# Nanobody design against a PPM-type phosphatase domain

The site on this PPM-type phosphatase domain-containing protein posed a problem of mixed chemistry. Its strands and flanking helices carried aromatic and aliphatic side chains among many charged ones. A binder had to cover nonpolar surface while leaving nearby charges and backbone groups either paired or exposed to water.

Target sequence: MIRTDSLSAGCEGTTEERFMEHSTCATDSGSMRERNEDALLCMPEQHIYMVADGVGGHNAGDKASDMAVQTLRQRILETPPNLCDDEDRLMDYFLELLNEVNDRIAKSGEERADQAGMATTAVILYLCRERAYVINVGDSRAYLYRDRQLRQITEDHTFVNELIKNGAITKEEAELHPKRNMITRALGGEKKLQPDFYRFDVFSGDRLLLCTDGLYNELTEEEIRDVFETTSSTEAMSEQLVRRANENGGSDNITVVCVAV

Starting nanobody (VHH): DVQLVESGGGLVQPGGSLRLSCAASGRTSSTIGMGWFRQAPGKEREFIGAIRLEPEIYYYALSEKGRFTISRDNSKNTLYLQMNSLRPEDTAVYYCAAALKGGFRSSLTYAYWGQGTLVTVSS

Predicted structure:
């Protein structure tokens, strides 16, 4: 058992086991947008991180993503997820939180015409002991960098991804598809929410990235990998990712969470 | 080609537990993931969960309470499905499948399938 408490990342009051991660959270409106409809959650003391990409007209997207982050922050502070040894209860914990967020956003959209149809993506990372848990709704992404390779953890909830899985189009055809940016799942848009849950072991030297599409639509996986190869701190990683995305066009809001294990 | 053989099905009482096994053999080097599905009488095939083999990532579909857990034994090339708190509604044929590409929730992306093992939950 190899565990120590960390300055920013301990499960205080439960065990002597500690997972020492370092994290940097960054968001930028990009070069082409006046508003940032992305949101992030950075809770290193609870080992919880999130990115959210808000969608909706009349600035409703920033309300949707903000509601998601604020609701999760409040609930996590009230009842932290001290359930590392019971994955079934941990999955129930996050599902209950996400259902609450989904219901709050949907109710707000029903009550206000300028918020009708608002929704948000969400990718949540929770680190506990030597494991990572990722929960996804939408097309924001989580990546793992290990052994000089960058791999996407999450599967995008997009229309074109469904067409690829059904064999209707190739991956190359999807990149040119008119609906390539259309998401199929989002918080606030679902009667029955169906997030994806991922679990994997993490090791010292691993790096994790949560990001919105403003990053990966501007940078290829190889370009993202190069940042991780050439930087050693999460501060440098996040700065370089945002800067390069803006240099490549900055066409959308850019949000990243970089975590070094 | 990959061959998949499920085992461990049978009759179990409500509230009971059962562990299914899926042994993979053959040309497994191109396989990037394995999954569990089930099909109840008169219903469509339902995704339960999957594992990406490299890096090792477990992926679960939403269920009522997360009563099902996937694990594997790397030394035996075997995938397991642990099912707890079983209910009559869990009665189905359970299938193991192997994927050569991502998209693990869709049965259409799996290239290889086992023949299935029947689980019956009845008192």

Numbering ran sequentially along each chain and did not follow an antibody scheme. Every structure and outcome here came from computational prediction, and none was measured at the bench. Each round edited the incumbent, meaning the best design up to that point.

## Round 1: E54W and T109Q

With E54W in CDR2 and T109Q in CDR3, predicted affinity fell far below that of the starting design. The binder's Glu54 had only grazed target Arg151, as Thr109 had target Lys165. The variant could not be placed reliably, and those faint contacts did not explain so large a loss. Neither edit was kept.

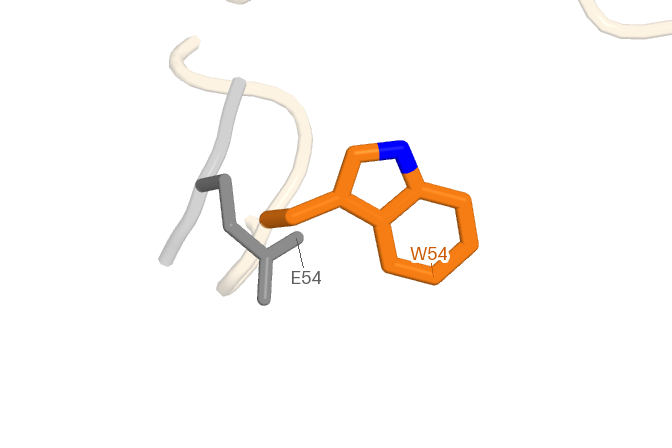
E54W, with the old side chain gray and the new one orange; target residues, blue in close-ups, were too distant to be drawn here. In every panel, a dashed line is a polar contact in that particular model; the discussion ignores those that don't recur across predictions.

## Round 2: S106P

The CDR3 edit S106P was predicted to bind far more tightly, and this variant became the incumbent. Ser106 had rested against Lys165 on a target helix, whereas Pro106 lay against target Gln152 and Glu155.

Hydrogen bonds appeared from binder Arg52 to the backbone of target Ile153, from binder Tyr59 to target Glu155, and between the backbones of binder Leu62 and target Pro195. Two like-charge pairs separated: binder Glu56 left target Asp201, and binder Arg105 left target Arg185. The backbone of binder Phe104 lost its bond to target Glu155. Proline restricts backbone motion, so it may have held CDR3 in a shape that let the whole nanobody sit better.

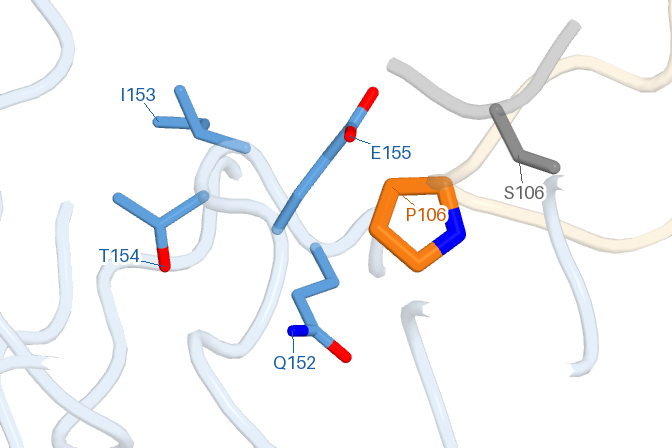
S106P beside target Gln152, Ile153, Thr154 and Glu155, with the old binder laid onto the new pose.

## Round 3: P55Y and E56K

After the CDR2 edits P55Y and E56K, predicted affinity rose, and both were carried forward. Pro55 had contacted target Leu144 and Arg151. Tyr55 kept those contacts, reached target Arg146 and hydrogen-bonded to its backbone. Binder position 56 only brushed target Arg199 and Phe200, whichever charge it carried.

Binder Glu54 also gained a salt bridge to target Arg151, and binder Tyr60 a hydrogen bond to target Glu87. An aromatic ring plausibly suited a patch made of a leucine and two long arginine side chains, although its contribution could not be separated from the charge reversal.

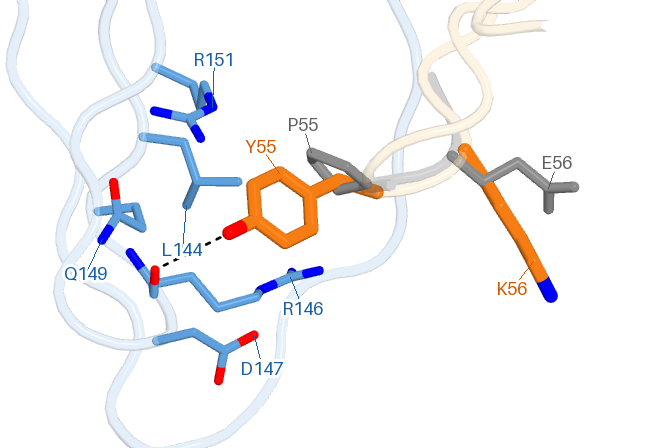
P55Y and E56K with target Leu144, Arg146, Asp147, Gln149 and Arg151.

## Round 4: Y55G and I57F

The CDR2 pair Y55G and I57F scored far below the incumbent and was dropped. No dependable model of the complex emerged. Glycine removed the ring that had covered target Leu144, Arg146 and Arg151, while phenylalanine added bulk where Ile57 had fitted against target Tyr198 and Phe200. Lost packing, crowding or both could have been responsible.

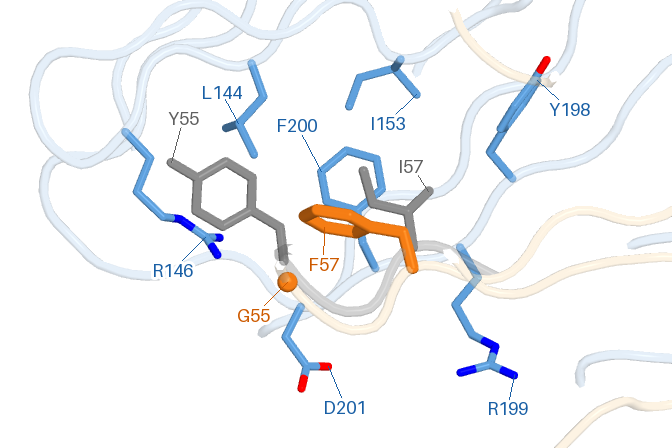
Y55G and I57F laid onto the earlier pose, near target Leu144, Arg146, Tyr198 and Phe200.

## Round 5: Y55H and Y58Q

Combining Y55H with Y58Q in CDR2 was computed to be strongly unfavorable, so the incumbent stayed. The variant's position on the target was uncertain. Histidine, smaller and more polar than tyrosine, may have covered the patch at target Leu144 poorly. Binder Tyr58 had lain against target Arg199 and paired with its backbone, so that edit also removed an interface ring. This round alone could not apportion the loss.

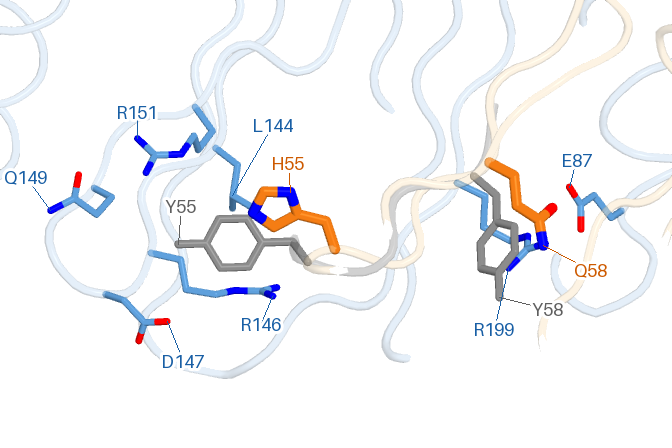
Y55H and Y58Q laid onto the earlier pose, with target residues including Leu144, Arg146, Arg151 and Arg199.

## Round 6: Y58Q and S107Y

Y58Q together with the CDR3 edit S107Y left predicted affinity about unchanged, and neither was adopted. Gln58 kept the backbone hydrogen bond to target Arg199 but gave up the packing. Where Ser107 had skimmed target Glu155, Asn161 and Lys165, Tyr107 pressed against all three and hydrogen-bonded to Asn161 and the backbone of target Asp156.

Binder Arg52 gained a salt bridge to target Glu155, while binder Ile57 lost its contact with target Tyr198, and binder Tyr60 its bond to target Glu87. Gains and losses may have cancelled. The tolerance of Y58Q here suggested that histidine had contributed to the fall in round 5.

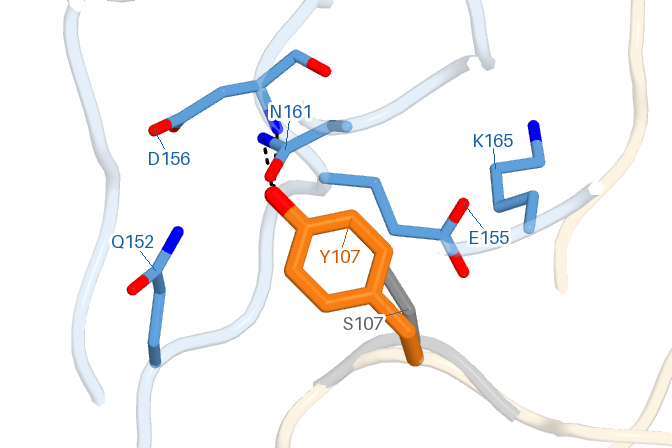
S107Y among target Gln152, Glu155, Asp156, Asn161 and Lys165.

## Round 7: Y55F and F104Y

The variant carrying Y55F and F104Y scored about level with the incumbent, which remained in place. Phe55 still covered target Leu144, Arg146 and Arg151 but lacked the hydrogen bond to the Arg146 backbone. In CDR3, Tyr104 met target Ile164 and Lys171 just as Phe104 had. Unless the edits offset each other, the ring at binder position 55 mattered more than its hydroxyl.

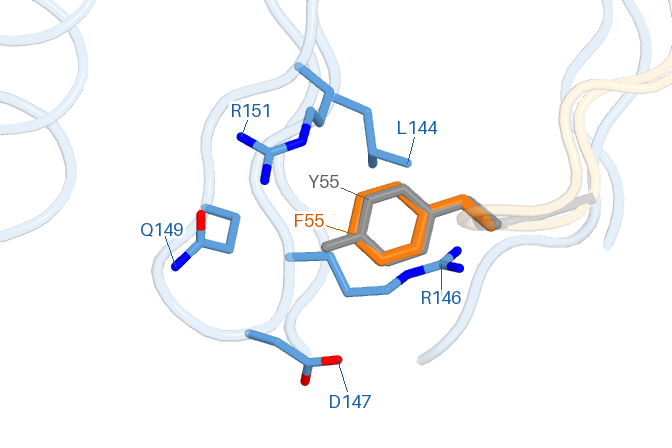
Y55F alongside target Leu144, Arg146, Asp147, Gln149 and Arg151.

## Round 8: Y55E

With Y55E alone, the nanobody was predicted to bind more weakly, and the edit was discarded. Glu55 formed a salt bridge with target Arg151 but no longer reached target Leu144 or Arg146. Binder Glu54 stopped packing against that same Arg151, and binder Tyr60 lost its bond to target Glu87. A second acid on one arginine apparently could not replace the broad coverage of a ring.

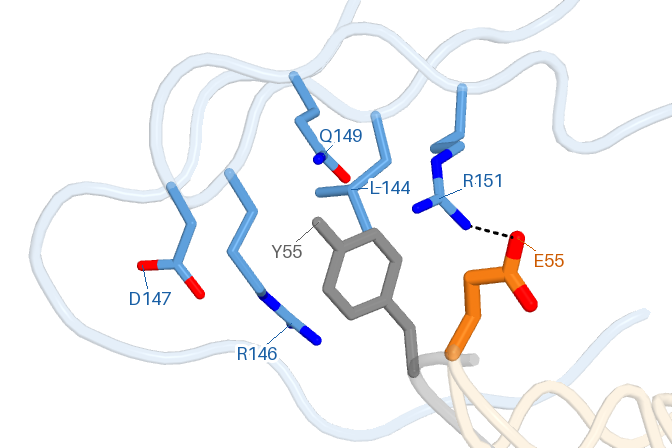
Y55E with target Leu144, Arg146, Asp147, Gln149 and Arg151.

## Round 9: R105Y

R105Y in CDR3 made no appreciable difference to predicted affinity and was not retained. Arg105 had lain against target Arg151 despite their shared positive charge, and Tyr105 preserved the contact without the charge. The repulsion may have cost little, perhaps because binder Glu54 already supplied a counter-charge.

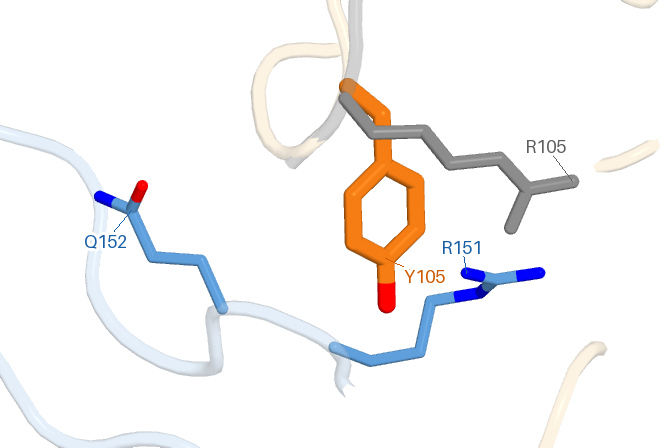
R105Y next to target Arg151 and Gln152.

## Round 10: Y58Q and P106Y

For Y58Q with P106Y, predicted affinity was far lower, and the incumbent stood. Gln58 kept both its packing and its backbone pairing with target Arg199, and added another hydrogen bond to it. Tyr106, however, left target Gln152 and Glu155 for Lys165, where the original serine had rested.

Binder Phe104 came off target Ile164 and Lys171 and regained its backbone bond to target Glu155. Binder Tyr59 picked up target Asp196, and binder Tyr60 lost its bond to target Glu87. This partial return to the starting contacts pointed to the missing proline as the likelier cause.

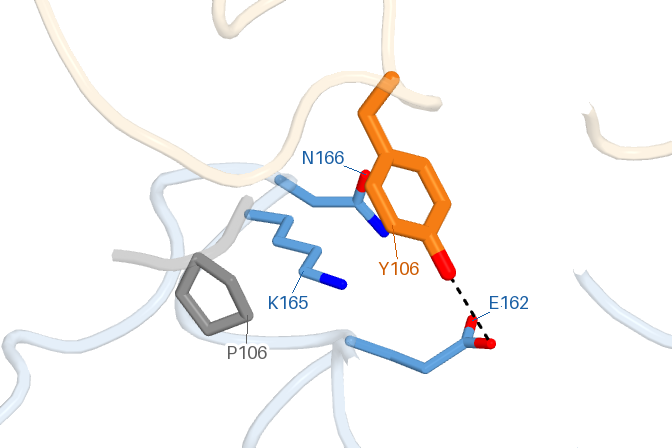
P106Y near target Glu162, Lys165 and Asn166, with the old binder laid onto the new pose.

## Round 11: F104N and S107H

The CDR3 edits F104N and S107H were computed to be roughly neutral and were left out. Asn104 hardly reached target Ile164 and Lys171, which the phenyl ring had covered. His107 settled against target Glu155 and Asn161, making the same two hydrogen bonds as Tyr107 had. Binder Tyr60 lost its bond to target Glu87 and its packing against target Phe197. Once again, new contacts at binder position 107 may have balanced losses elsewhere.

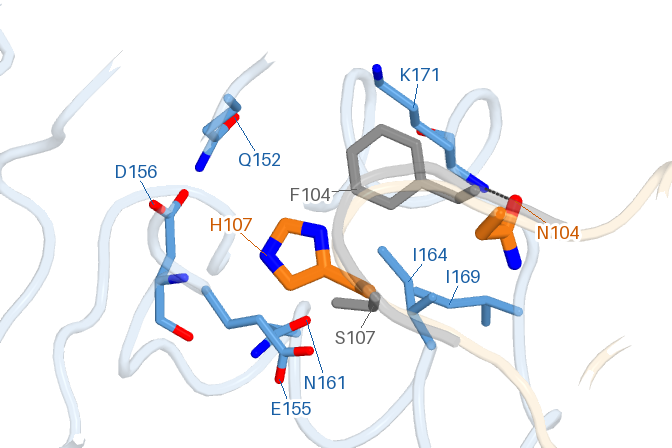
F104N and S107H with target residues including Glu155, Asp156, Asn161, Ile164 and Lys171.

## Round 12: L108D

L108D in CDR3 scored far below the incumbent and was rejected. Leu108 had made only glancing contact with target Glu155, and Asp108 made as little with target Ile164, so direct contacts explained little.

Elsewhere, binder Arg52 approached target Arg151 and binder Arg105 approached target Lys165, both like-charge pairings. Binder Phe104 left target Ile164, and its backbone bond to target Glu155 returned. Binder Glu54 and Tyr60 each lost a contact too. The leucine may have supported the loop's shape in a way that a short, charged side chain could not.

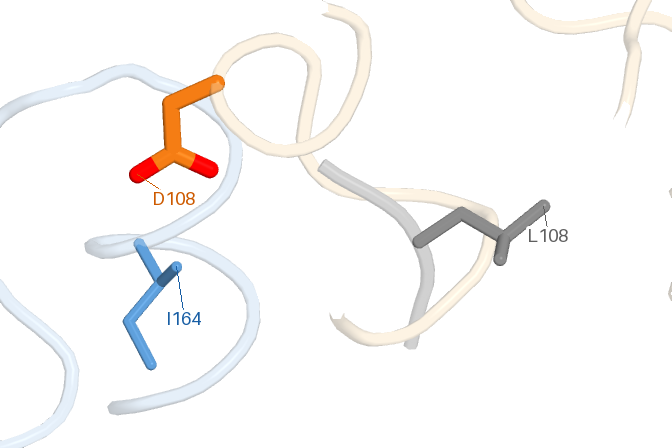
L108D and target Ile164, with the old binder laid onto the new pose.

## Round 13: I57Y and R105D

Pairing I57Y in CDR2 with R105D in CDR3 made predicted affinity fall steeply, and both were set aside. The variant had no trustworthy docked position. Tyrosine may have been too large for the isoleucine's place against target Tyr198 and Phe200. Aspartate might have complemented target Arg151, but could also have disturbed CDR3. As in round 4, the ring at binder position 57 was a suspect that had not been tested alone.

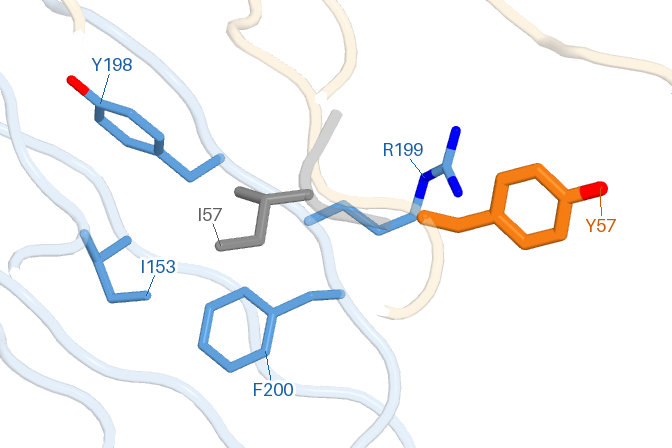
I57Y laid onto the earlier pose, beside target Ile153, Tyr198, Arg199 and Phe200.

## Round 14: E54Y and Y59W

The CDR2 variant with E54Y and Y59W was predicted to bind far more weakly and did not replace the incumbent. Its placement was too uncertain for new contacts to be read. The edits removed the acid that had bridged to target Arg151 and the hydroxyl that had bonded to target Glu155, and put a larger ring where Tyr59 had met target Tyr198. Any of these changes could have contributed.

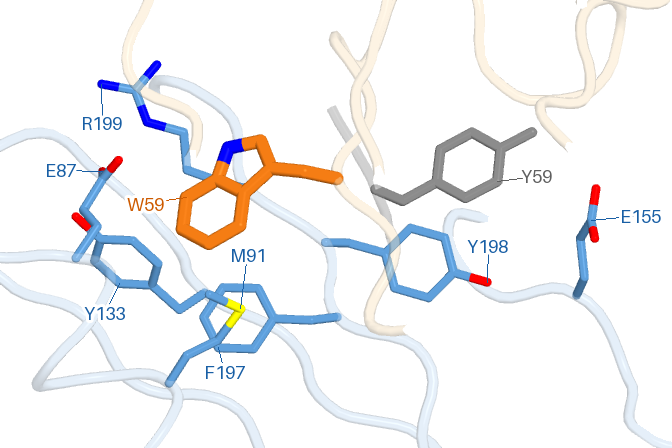
Y59W with target residues including Glu155, Phe197, Tyr198 and Arg199.

## The final design

The best design was the one from round 3. It carried P55Y, E56K and S106P, and its predicted affinity was far higher than that of the start.

Final sequence: DVQLVESGGGLVQPGGSLRLSCAASGRTSSTIGMGWFRQAPGKEREFIGAIRLEYKIYYYALSEKGRFTISRDNSKNTLYLQMNSLRPEDTAVYYCAAALKGGFRPSLTYAYWGQGTLVTVSS

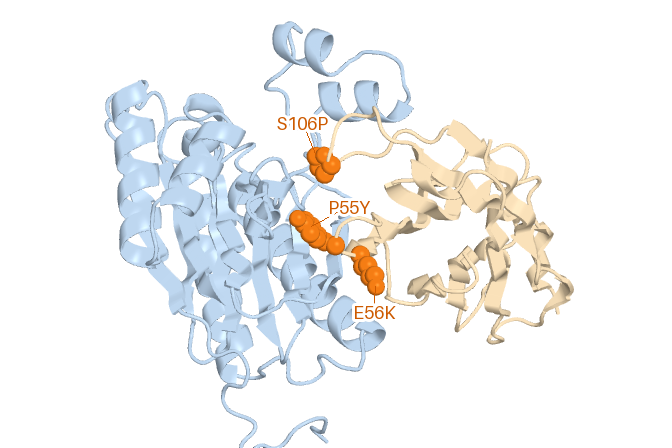
The whole final complex, with the target pale blue, the binder pale orange and the side chains that differ from the start as orange spheres.

## What the target wanted from a binder

The confidently modelled final interface rested largely on CDR2 and the adjoining framework. Binder Tyr58, Tyr60 and Leu62 paired backbone to backbone with target Arg199, Phe197 and Pro195, and Tyr60 and Leu62 also covered target Met91. Around this core, binder Arg52, Glu54 and Tyr59 made polar contacts with target Ile153, Arg151 and Glu155, respectively.

Most clearly, the predictions favored proline at binder position 106 and leucine over aspartate at 108, probably for the sake of CDR3 shape. They also favored tyrosine or phenylalanine at 55, spanning target Leu144, Arg146 and Arg151. Binder positions 58, 104, 105 and 107 accepted some substitutions, mostly tested in pairs, with no net gain.

The predictions argued against an acid at binder position 55 or 108. Less certainly, because these edits came with partners, they disfavored glycine or histidine at 55, aromatic rings at 54 or 57, tryptophan at 59 and tyrosine at 106.